User: Which surface of the target does this nanobody cover? The target is an HTH gntR-type domain-containing protein from Nocardiaceae.

Target: MPRKGRNSLSEKVYRSLLRDLSAGAMSPSERLAEERLADIYGVSRTPVREALARLLADGLLERHADGLYPYRPRLDQLADLFELRMILEGRGIQRVIAGNATHDQLAVRRELDLWRARSERTPDPGPDLVVADEQFHATLLAAAGNASLVEALATVQARVRPVRALDVPAADRIAAMTTEHIRIAEHLLAGDLDTALVGLLAHITSSRDHVLARARQALALTRLGQAVRD

Starting binder: QVQLQESGGGLVQPGGSLRLSCTASESLSKFSAFGWYRQISGKERELVARIFTGNGATDYSDSVKGRFTITRDNTKNTVYLQMNSLKRGDTAVYYCNAIEANLLNITNIWGQGTQVTVSS

Co-folded model of the target and the binder:
Amino acid sequence: MPRKGRNSLSEKVYRSLLRDLSAGAMSPSERLAEERLADIYGVSRTPVREALARLLADGLLERHADGLYPYRPRLDQLADLFELRMILEGRGIQRVIAGNATHDQLAVRRELDLWRARSERTPDPGPDLVVADEQFHATLLAAAGNASLVEALATVQARVRPVRALDVPAADRIAAMTTEHIRIAEHLLAGDLDTALVGLLAHITSSRDHVLARARQALALTRLGQAVRD
Amino acid sequence: QVQLQESGGGLVQPGGSLRLSCTASESLSKFSAFGWYRQISGKERELVARIFTGNGATDYSDSVKGRFTITRDNTKNTVYLQMNSLKRGDTAVYYCNAIEANLLNITNIWGQGTQVTVSS
């Protein structure tokens, strides 16, 4: 889809707000008002409204009765969402083990090829990498059939995405994730399904631990910022 | 509760070898996989090698493939990491990991770690 308009004032406002949110420069109790932000950025309300709508759709803002606020991570819900991921994604492989489905081998092979290419040049952190990771997991689940499982996973992914969109993992963590995706897909295509299942569940657990550690770090910075400003 | 005890760490010169051992307090057959992780100072813990108990498959990180070998001895409840051609970048705390996986859960069990230092 062409990106006409995304190099406009709304794109600049969006990127500036995203930077401020990731740096913890905004109080989580601070309402994001269109008029005030337009004054701060020296623009009309229209590009601000578009940027805020985009951030809300990305899950980086919360709508309350009186307006929009920065999204706050909820640690207990994040852990529960990863448990749900393990149930949903593990069930895909278990359906095939039980003889209730077969894997779409071509779809899994296409994902394997994509991640092998990524292993040759480590991707940059950011939203594109988050989308690529989500696509890997969704494709493997979809390959086992049952569109309702895939829809449920998409909901879980959307709820975790705001924390992951703000994460800046180191290159060696990205390389490790890439290697894990490759190994899971290889075991799956080789028909070593019990091995693929164990590898997938271990991978999701590692992702959970990373996301929770990053979320705790963000909350600690928020507490410190609030103590100074109050 | 299951306990893992690592041993075999130490100081070694570049190009040298070490063998790490990890002894479990229960039979290795209880678990789905065993792994060695390492934590290089200032970095996150990373997988080095894993062995799956079902079919004996092994996975290695690219940084150690061809130099490190993971094996197990079920009679001694022990998993080994043979580390050859050691480099200064292999300096880290190495942790043993055991995985018990079932339909709805995965349980990770960790050892306390053993230091490997590669220094001339």
């Amino acid at each position: 889809m062409p990106r006409k308009g995304r190099n406009s004032l709304s794109e600049k406002v969006y990127r500036s707000l995203l930077r401020d949110l990731s740096a913890g420069a905004m109080s989580p109790s601070e309402r994001l008002a269109e008029e005030r932000l337009a004054d701060i950025y020296g623009v009309s309300r229209t590009p601000v409204r578009e940027a805020l709508a985009r951030l809300l759709a990305d899950g980086l803002l919360e709508r309350h009765a009186d307006g929009l606020y920065p999204y706050r991570p909820r640690l207990d819900q994040l852990a529960d969402l990863f448990e749900l991921r393990m149930i949903l994604e593990g069930r895909g492989i278990q359906r095939v083990i039980a003889g209730n489905a077969t894997h779409d081998q071509l779809a899994v092979r296409r994902e394997l090829d994509l991640w092998r290419a990524r292993s040759e040049r480590t991707p940059d952190p950011g939203p594109d990498l988050v989308v690529a990771d989500e696509q890997f997991h969704a494709t493997l689940l979809a390959a086992a059939g049952n569109a309702s499982l895939v829809e449920a996973l998409a909901t879980v992914q959307a709820r975790v995405r705001p924390v992951r969109a703000l994460d800046v993992p180191a290159a060696d963590r990205i390389a490790a994730m890439t290697t894990e995706h490759i190994r899971i897909a290889e075991h799956l295509l080789a028909g070593d399904l019990d091995t693929a299942l164990v590898g997938l569940l271990a991978h999701i657990t590692s992702s959970r631990d990373h996301v929770l550690a990053r979320a705790r770090q963000a909350l600690a910075l928020t507490r410190l910022g609030q103590a100074v400003r109050d | 509760q299951v306990q893992l005890q690592e041993s075999g760490g130490g100081l070694v010169q570049p190009g040298g070898s070490l063998r790490l051992s990890c002894t479990a307090s229960e039979s290795l057959s209880k678990f789905s996989a065993f792994g060695w992780y390492r934590q290089i100072s200032g970095k996150e813990r990373e997988l080095v090698a894993r062995i799956f108990t079902g079919n004996g498959a092994t996975d290695y990180s690219d940084s150690v493939k061809g130099r490190f070998t993971i094996t197990r001895d079920n009679t001694k409840n022990t998993v080994y990491l043979q580390m050859n051609s050691l480099k200064r970048g292999d300096t880290a705390v190495y942790y043993c990991n055991a995985i018990e996986a079932n339909l709805l859960n995965i349980t990770n069990i960790w050892g306390q770690g053993t230091q490997v230092t590669v220094s001339s």

Advisor: A largely helical face. Binder F52 rests on target T195 and V198, I106 on target L201, A202 and T205, and D59 on target R183. Numbering is sequential along each chain, without an antibody scheme. All structures and binding outcomes here are computed, not measured.

User: Is the binder worse after L103->I, L104->Y and N108->P?

Advisor: Yes, it is predicted to bind far worse. In CDR3, L103 lies against target Q94, while L104 and N108 graze target I87 and T205 respectively. The candidate has no reliable pose, so the cause is unclear.

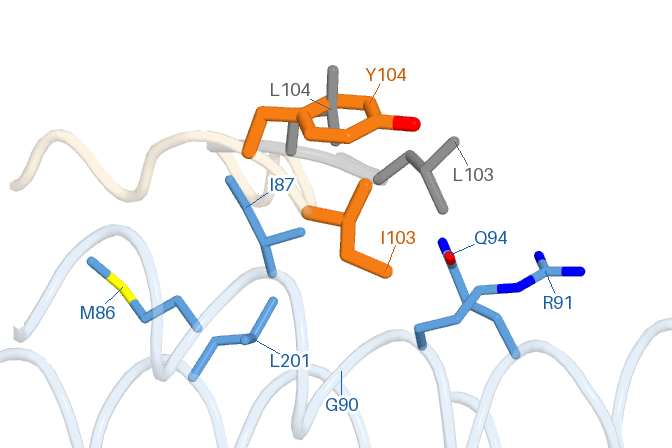
L103->I and L104->Y near target I87, Q94 and L201, with old side chains gray, new ones orange and target residues blue. Throughout, dashed lines are the polar contacts of just the one model drawn; the text follows the consensus of the predictions, so the two can differ.

User: Would ordering A33->L with N55->S give me a better binder?

Advisor: No, the prediction is much worse. A33 brushes target V198, and N55 hydrogen-bonds to target T195. Shorter serine might miss that bond, but there is no dependable structure to check.

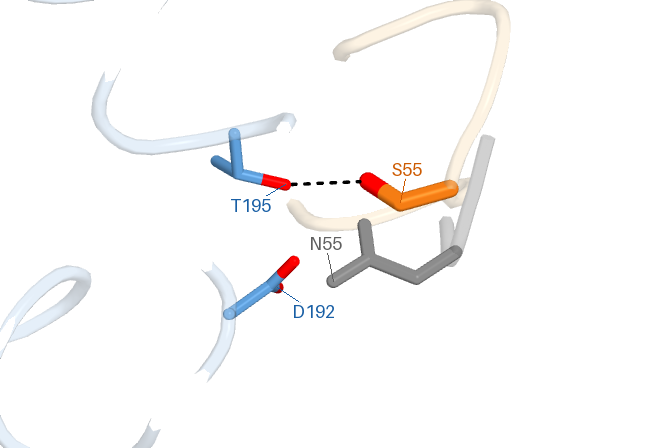
N55->S beside target D192 and T195.

User: With S32->W and L103->H, is binding tightened or loosened?

Advisor: Greatly loosened, in the model. S32 sits against target V198 and L103 against target Q94, whereas the candidate cannot be placed reliably. Tryptophan may be too bulky for serine's space.

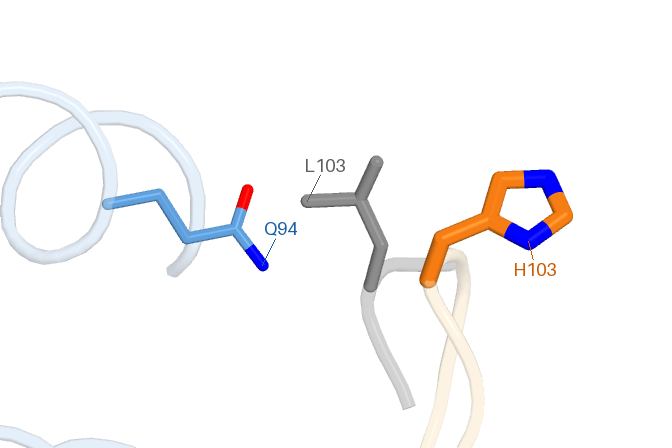
L103->H overlaid on the earlier pose, beside target Q94.

User: What's the likely effect of S32->Y, D59->E and L103->S?

Advisor: A large predicted loss. All three originals touch the target, with D59 hydrogen-bonding to its H187. Glutamate keeps the charge but changes the reach. With no trustworthy pose, no mutation can be singled out.

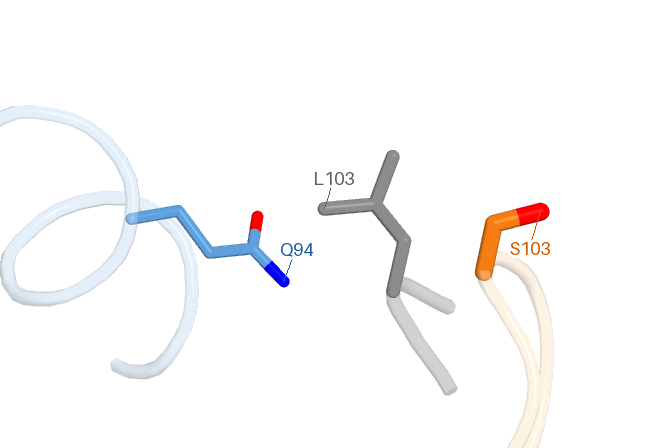
L103->S overlaid on the earlier pose, beside target Q94.

User: Is the version with F34->L and I99->L better than the start?

Advisor: Yes, it is predicted to be better, and becomes the incumbent, the design carried forward. Position 34 stays without lasting target contact. I99 skims target A202, and L99 also skims target V198. Binder L103 gains target L201, while I106 loses target A202. The loops may be settling differently.

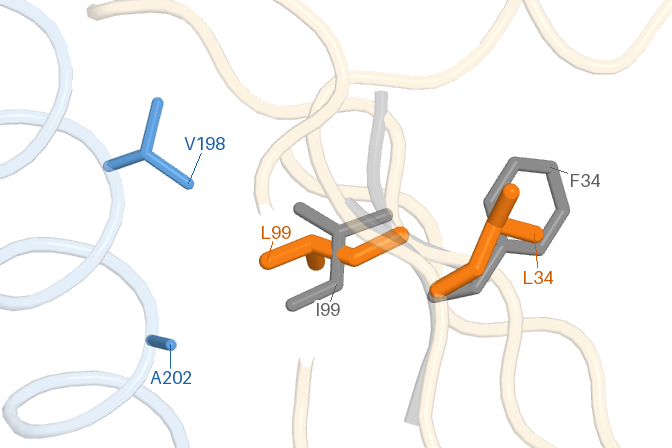
I99->L and F34->L, with target V198 and A202.

User: If L99->Q and L103->F were the only differences from the incumbent, would binding stay the same?

Advisor: No, it is expected to fall sharply. L99 borders target V198 and A202, and L103 nestles against target G90, Q94 and L201. Added polarity at 99 or a rigid ring at 103 could fit poorly, though no clear pose emerges.

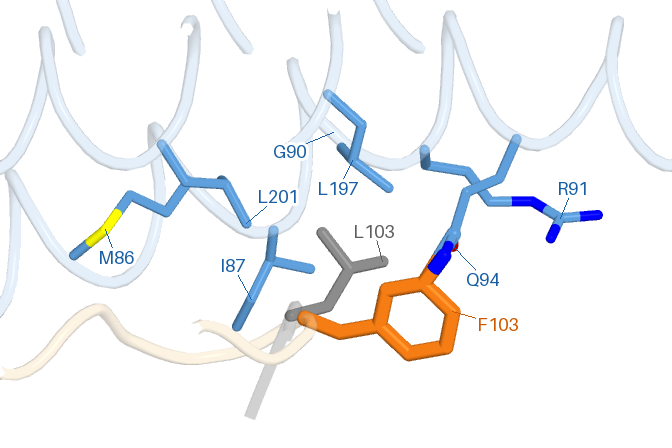
L103->F near target G90, Q94 and L201.

User: Is the binder worse after A33->P and I106->V?

Advisor: Yes, far worse by prediction. A33 grazes target V198, and I106 meets target M86 and T205. The candidate's placement is uncertain. Proline restricts the backbone and might distort CDR1.

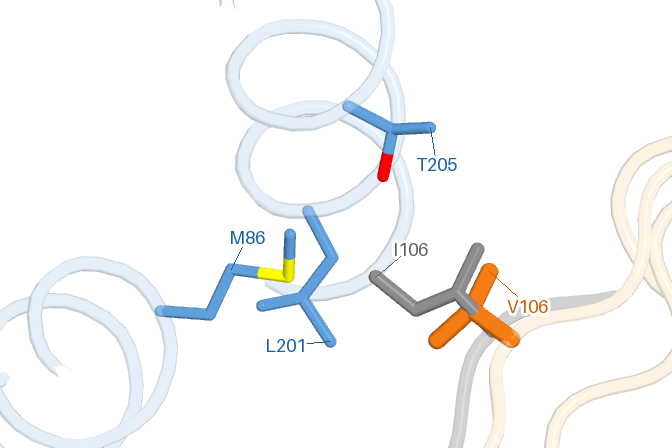
I106->V overlaid on the earlier pose, near target M86, L201 and T205.

User: Would ordering F52->W with L99->F improve on the incumbent?

Advisor: No, expect a much worse binder. F52 covers target T195 and V198, with L99 also near that valine. Enlarging both may crowd the patch, but no convincing pose confirms this.

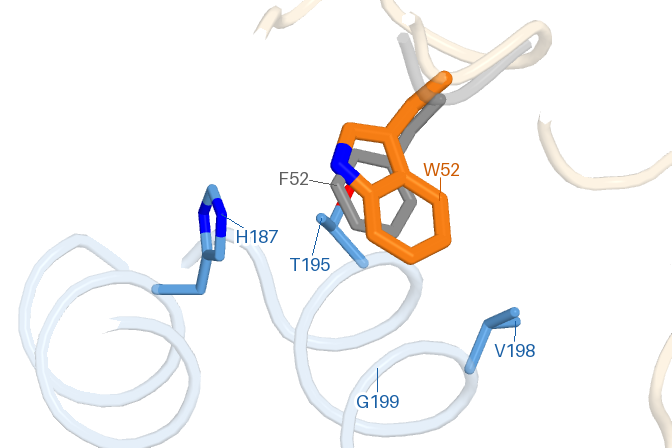
F52->W near target H187, T195, V198 and G199.

User: Do A57->L and L103->M tighten or loosen binding?

Advisor: Seemingly neither, as modelled, so the incumbent stays. A57 only brushes target H187 and T195, while L57 leans on target D192 and T195. Flexible, nonpolar M103 keeps leucine's contacts and adds target I87. More contact need not bring a gain.

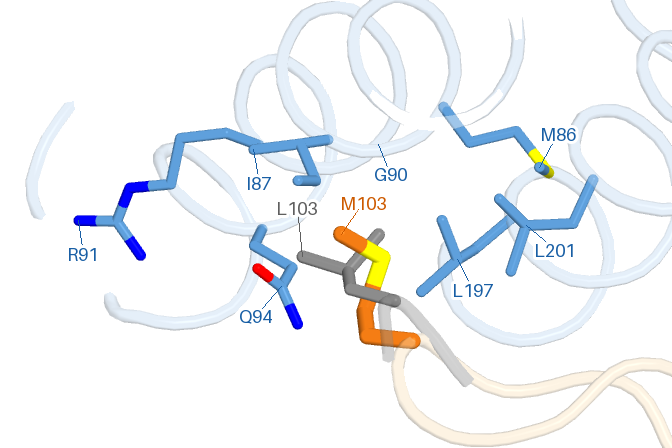
L103->M near target I87, G90, Q94 and L201.

User: What's the likely effect of N105->L and I106->V?

Advisor: A predicted gain, making this the incumbent. Position 105 has no persistent target contact before or after, and V106 keeps target T205 but loses target M86, so the contacts don't explain it. Valine's success here casts suspicion on A33->P in the earlier pairing.

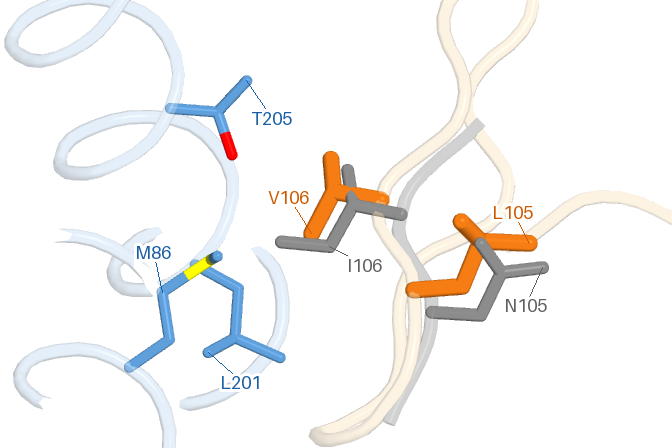
I106->V and N105->L, with target M86, L201 and T205.

User: Is the D59->P and L99->I version better than the incumbent?

Advisor: No, it is computed to be far poorer, with no settled pose. D59 lies against target R183 and hydrogen-bonds to target H187, a bond proline's side chain cannot make. L99->I also undoes an earlier mutation beside target V198 and A202.

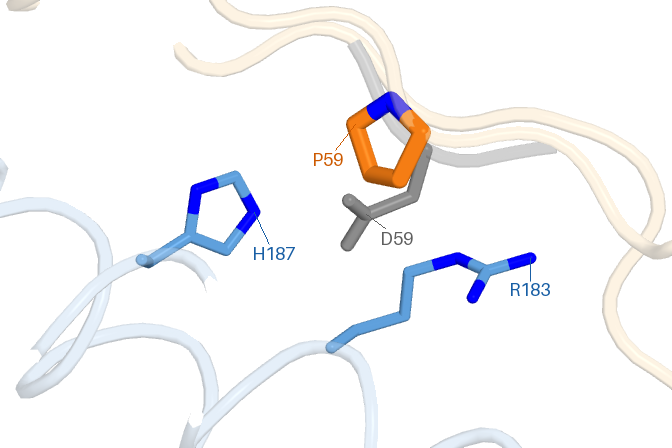
D59->P overlaid on the earlier pose, beside target R183 and H187.

User: With only F52->P, L99->F and L103->E changed, would binding stay the same?

Advisor: No, predicted binding drops steeply. The binder shifts, and P52 keeps target T195 but loses target V198. F99 presses on target L201 and A202, yet E103 leaves leucine's site at target G90, Q94 and L201, perhaps because burying a charge is costly. Despite some gains elsewhere, binder S32 loses target V198, and N55 its bond to target T195.

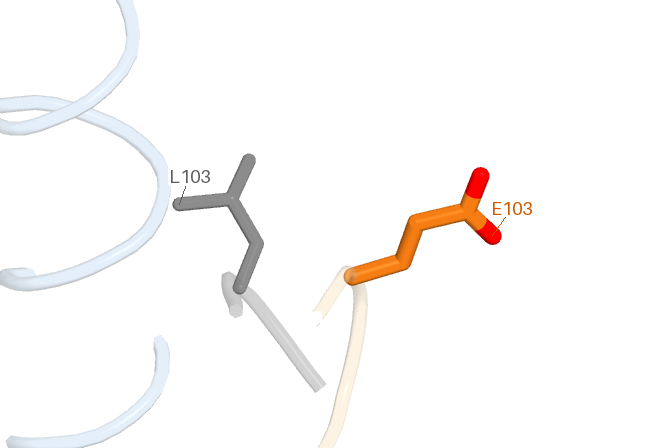
L103->E, with the old binder overlaid on the new pose.

User: Is the binder worse after D59->Y, L103->I and V106->L?

Advisor: Yes, much worse in the prediction. The mutations alter residues facing target H187, Q94 and T205 respectively. Tyrosine's bulk or the changed branching could interfere, but the candidate's position is too uncertain to tell.

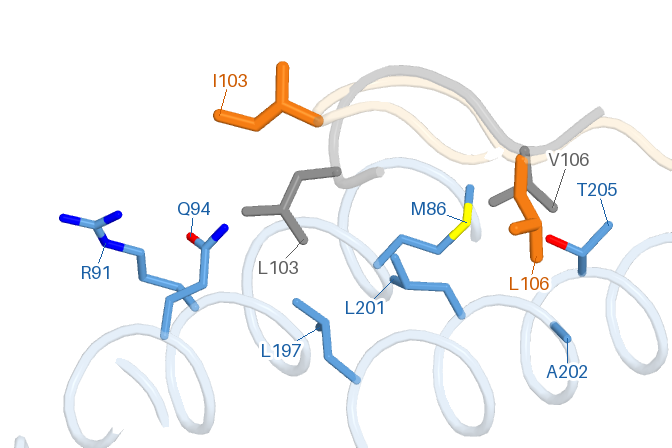
L103->I and V106->L overlaid on the earlier pose, near target Q94, L201 and T205.

User: Would ordering A33->L, G54->K and L103->N give me a better binder?

Advisor: Yes, a better one by prediction, and the new incumbent. L33 rests on target V198, which alanine only grazes. K54 forms a salt bridge with target D194, where glycine has no steady partner. N103 merely skims target Q94, but the pose shifts and binder L104 moves onto target I87 and G90, apparently taking over from L103. L99 closes onto target A202.

Binder D59 loses its bond to target H187, and target R183 loses both its salt bridge with D62 and its like-charged neighbour K65. No single mutation can take the credit.

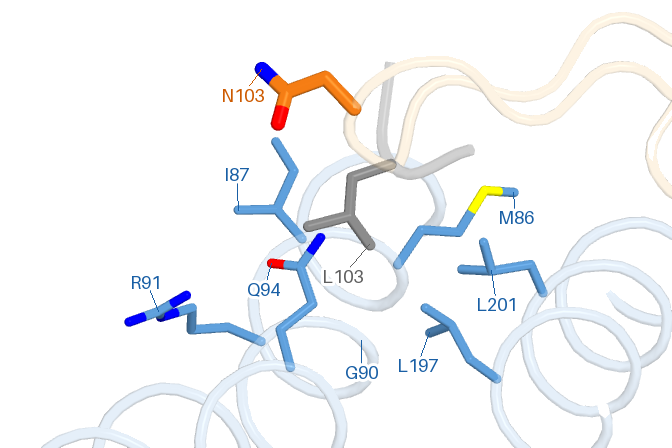
L103->N near target I87, G90, Q94 and L201.

User: With L104->W, V106->W and N108->T, is binding tightened or loosened?

Advisor: Greatly loosened, according to the model. L104 sits among target I87, G90, R91, Q94, L197 and L201, while W104 holds no stable contact, suggesting the ring doesn't fit. W106 trades target T205 for target I87, and T108 still brushes target T205 but no longer D209.

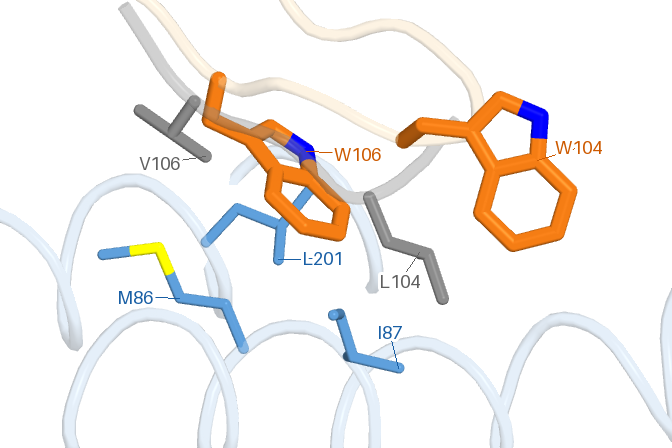
L104->W and V106->W, with the old binder overlaid on the new pose, near target M86, I87 and L201.

User: What's the likely effect of F52->V, K54->L and L99->V?

Advisor: A large computed loss, with no reliable pose. Leucine cannot keep the salt bridge to target D194, and the smaller valines may leave gaps over target V198 and A202.

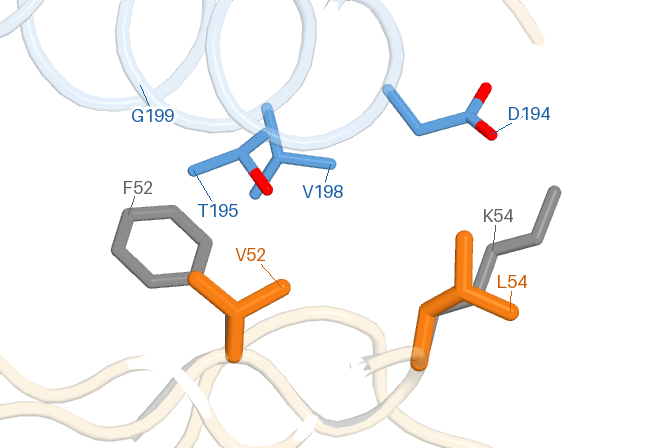
F52->V and K54->L overlaid on the earlier pose, near target D194, T195, V198 and G199.

User: Which design is best overall?

Advisor: The incumbent carrying A33->L, F34->L, G54->K, I99->L, L103->N, N105->L and I106->V. It is predicted to bind far better than the start, with a confidently modelled interface.

Final binder: QVQLQESGGGLVQPGGSLRLSCTASESLSKFSLLGWYRQISGKERELVARIFTKNGATDYSDSVKGRFTITRDNTKNTVYLQMNSLKRGDTAVYYCNALEANNLLVTNIWGQGTQVTVSS

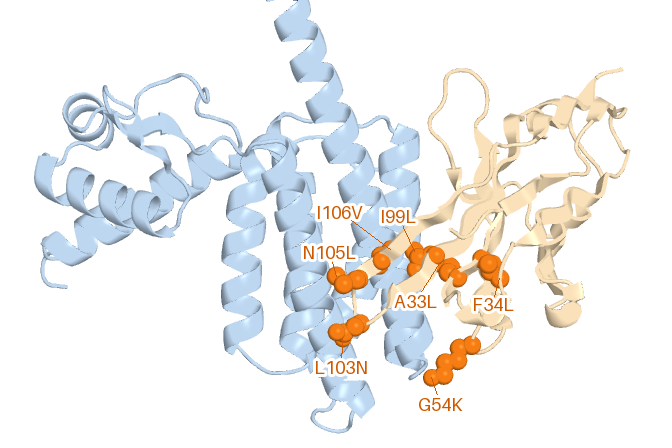
The final complex, target pale blue and binder pale orange, with side chains that differ from the start as orange spheres.

User: What does this target want from a binder?

Advisor: The predictions favor medium-sized aliphatic side chains against its helices: binder L104 between target I87 and L201, V106 on target M86, L201 and T205, L99 on target A202, and L105 on target E83. Binder S32, L33 and aromatic F52 surround target V198.

They also favor polar partners nearby: positive K54 for target D194, N55 hydrogen-bonding to target D192 and T195, and D59 and the Y60 backbone against target R183. Position 103 can be polar, at least when L104 fills the neighbouring site.

They disfavor candidates with new prolines, new aromatic rings at the interface, or a replacement for F52. Those mutations always come with others, so each warning is an inference.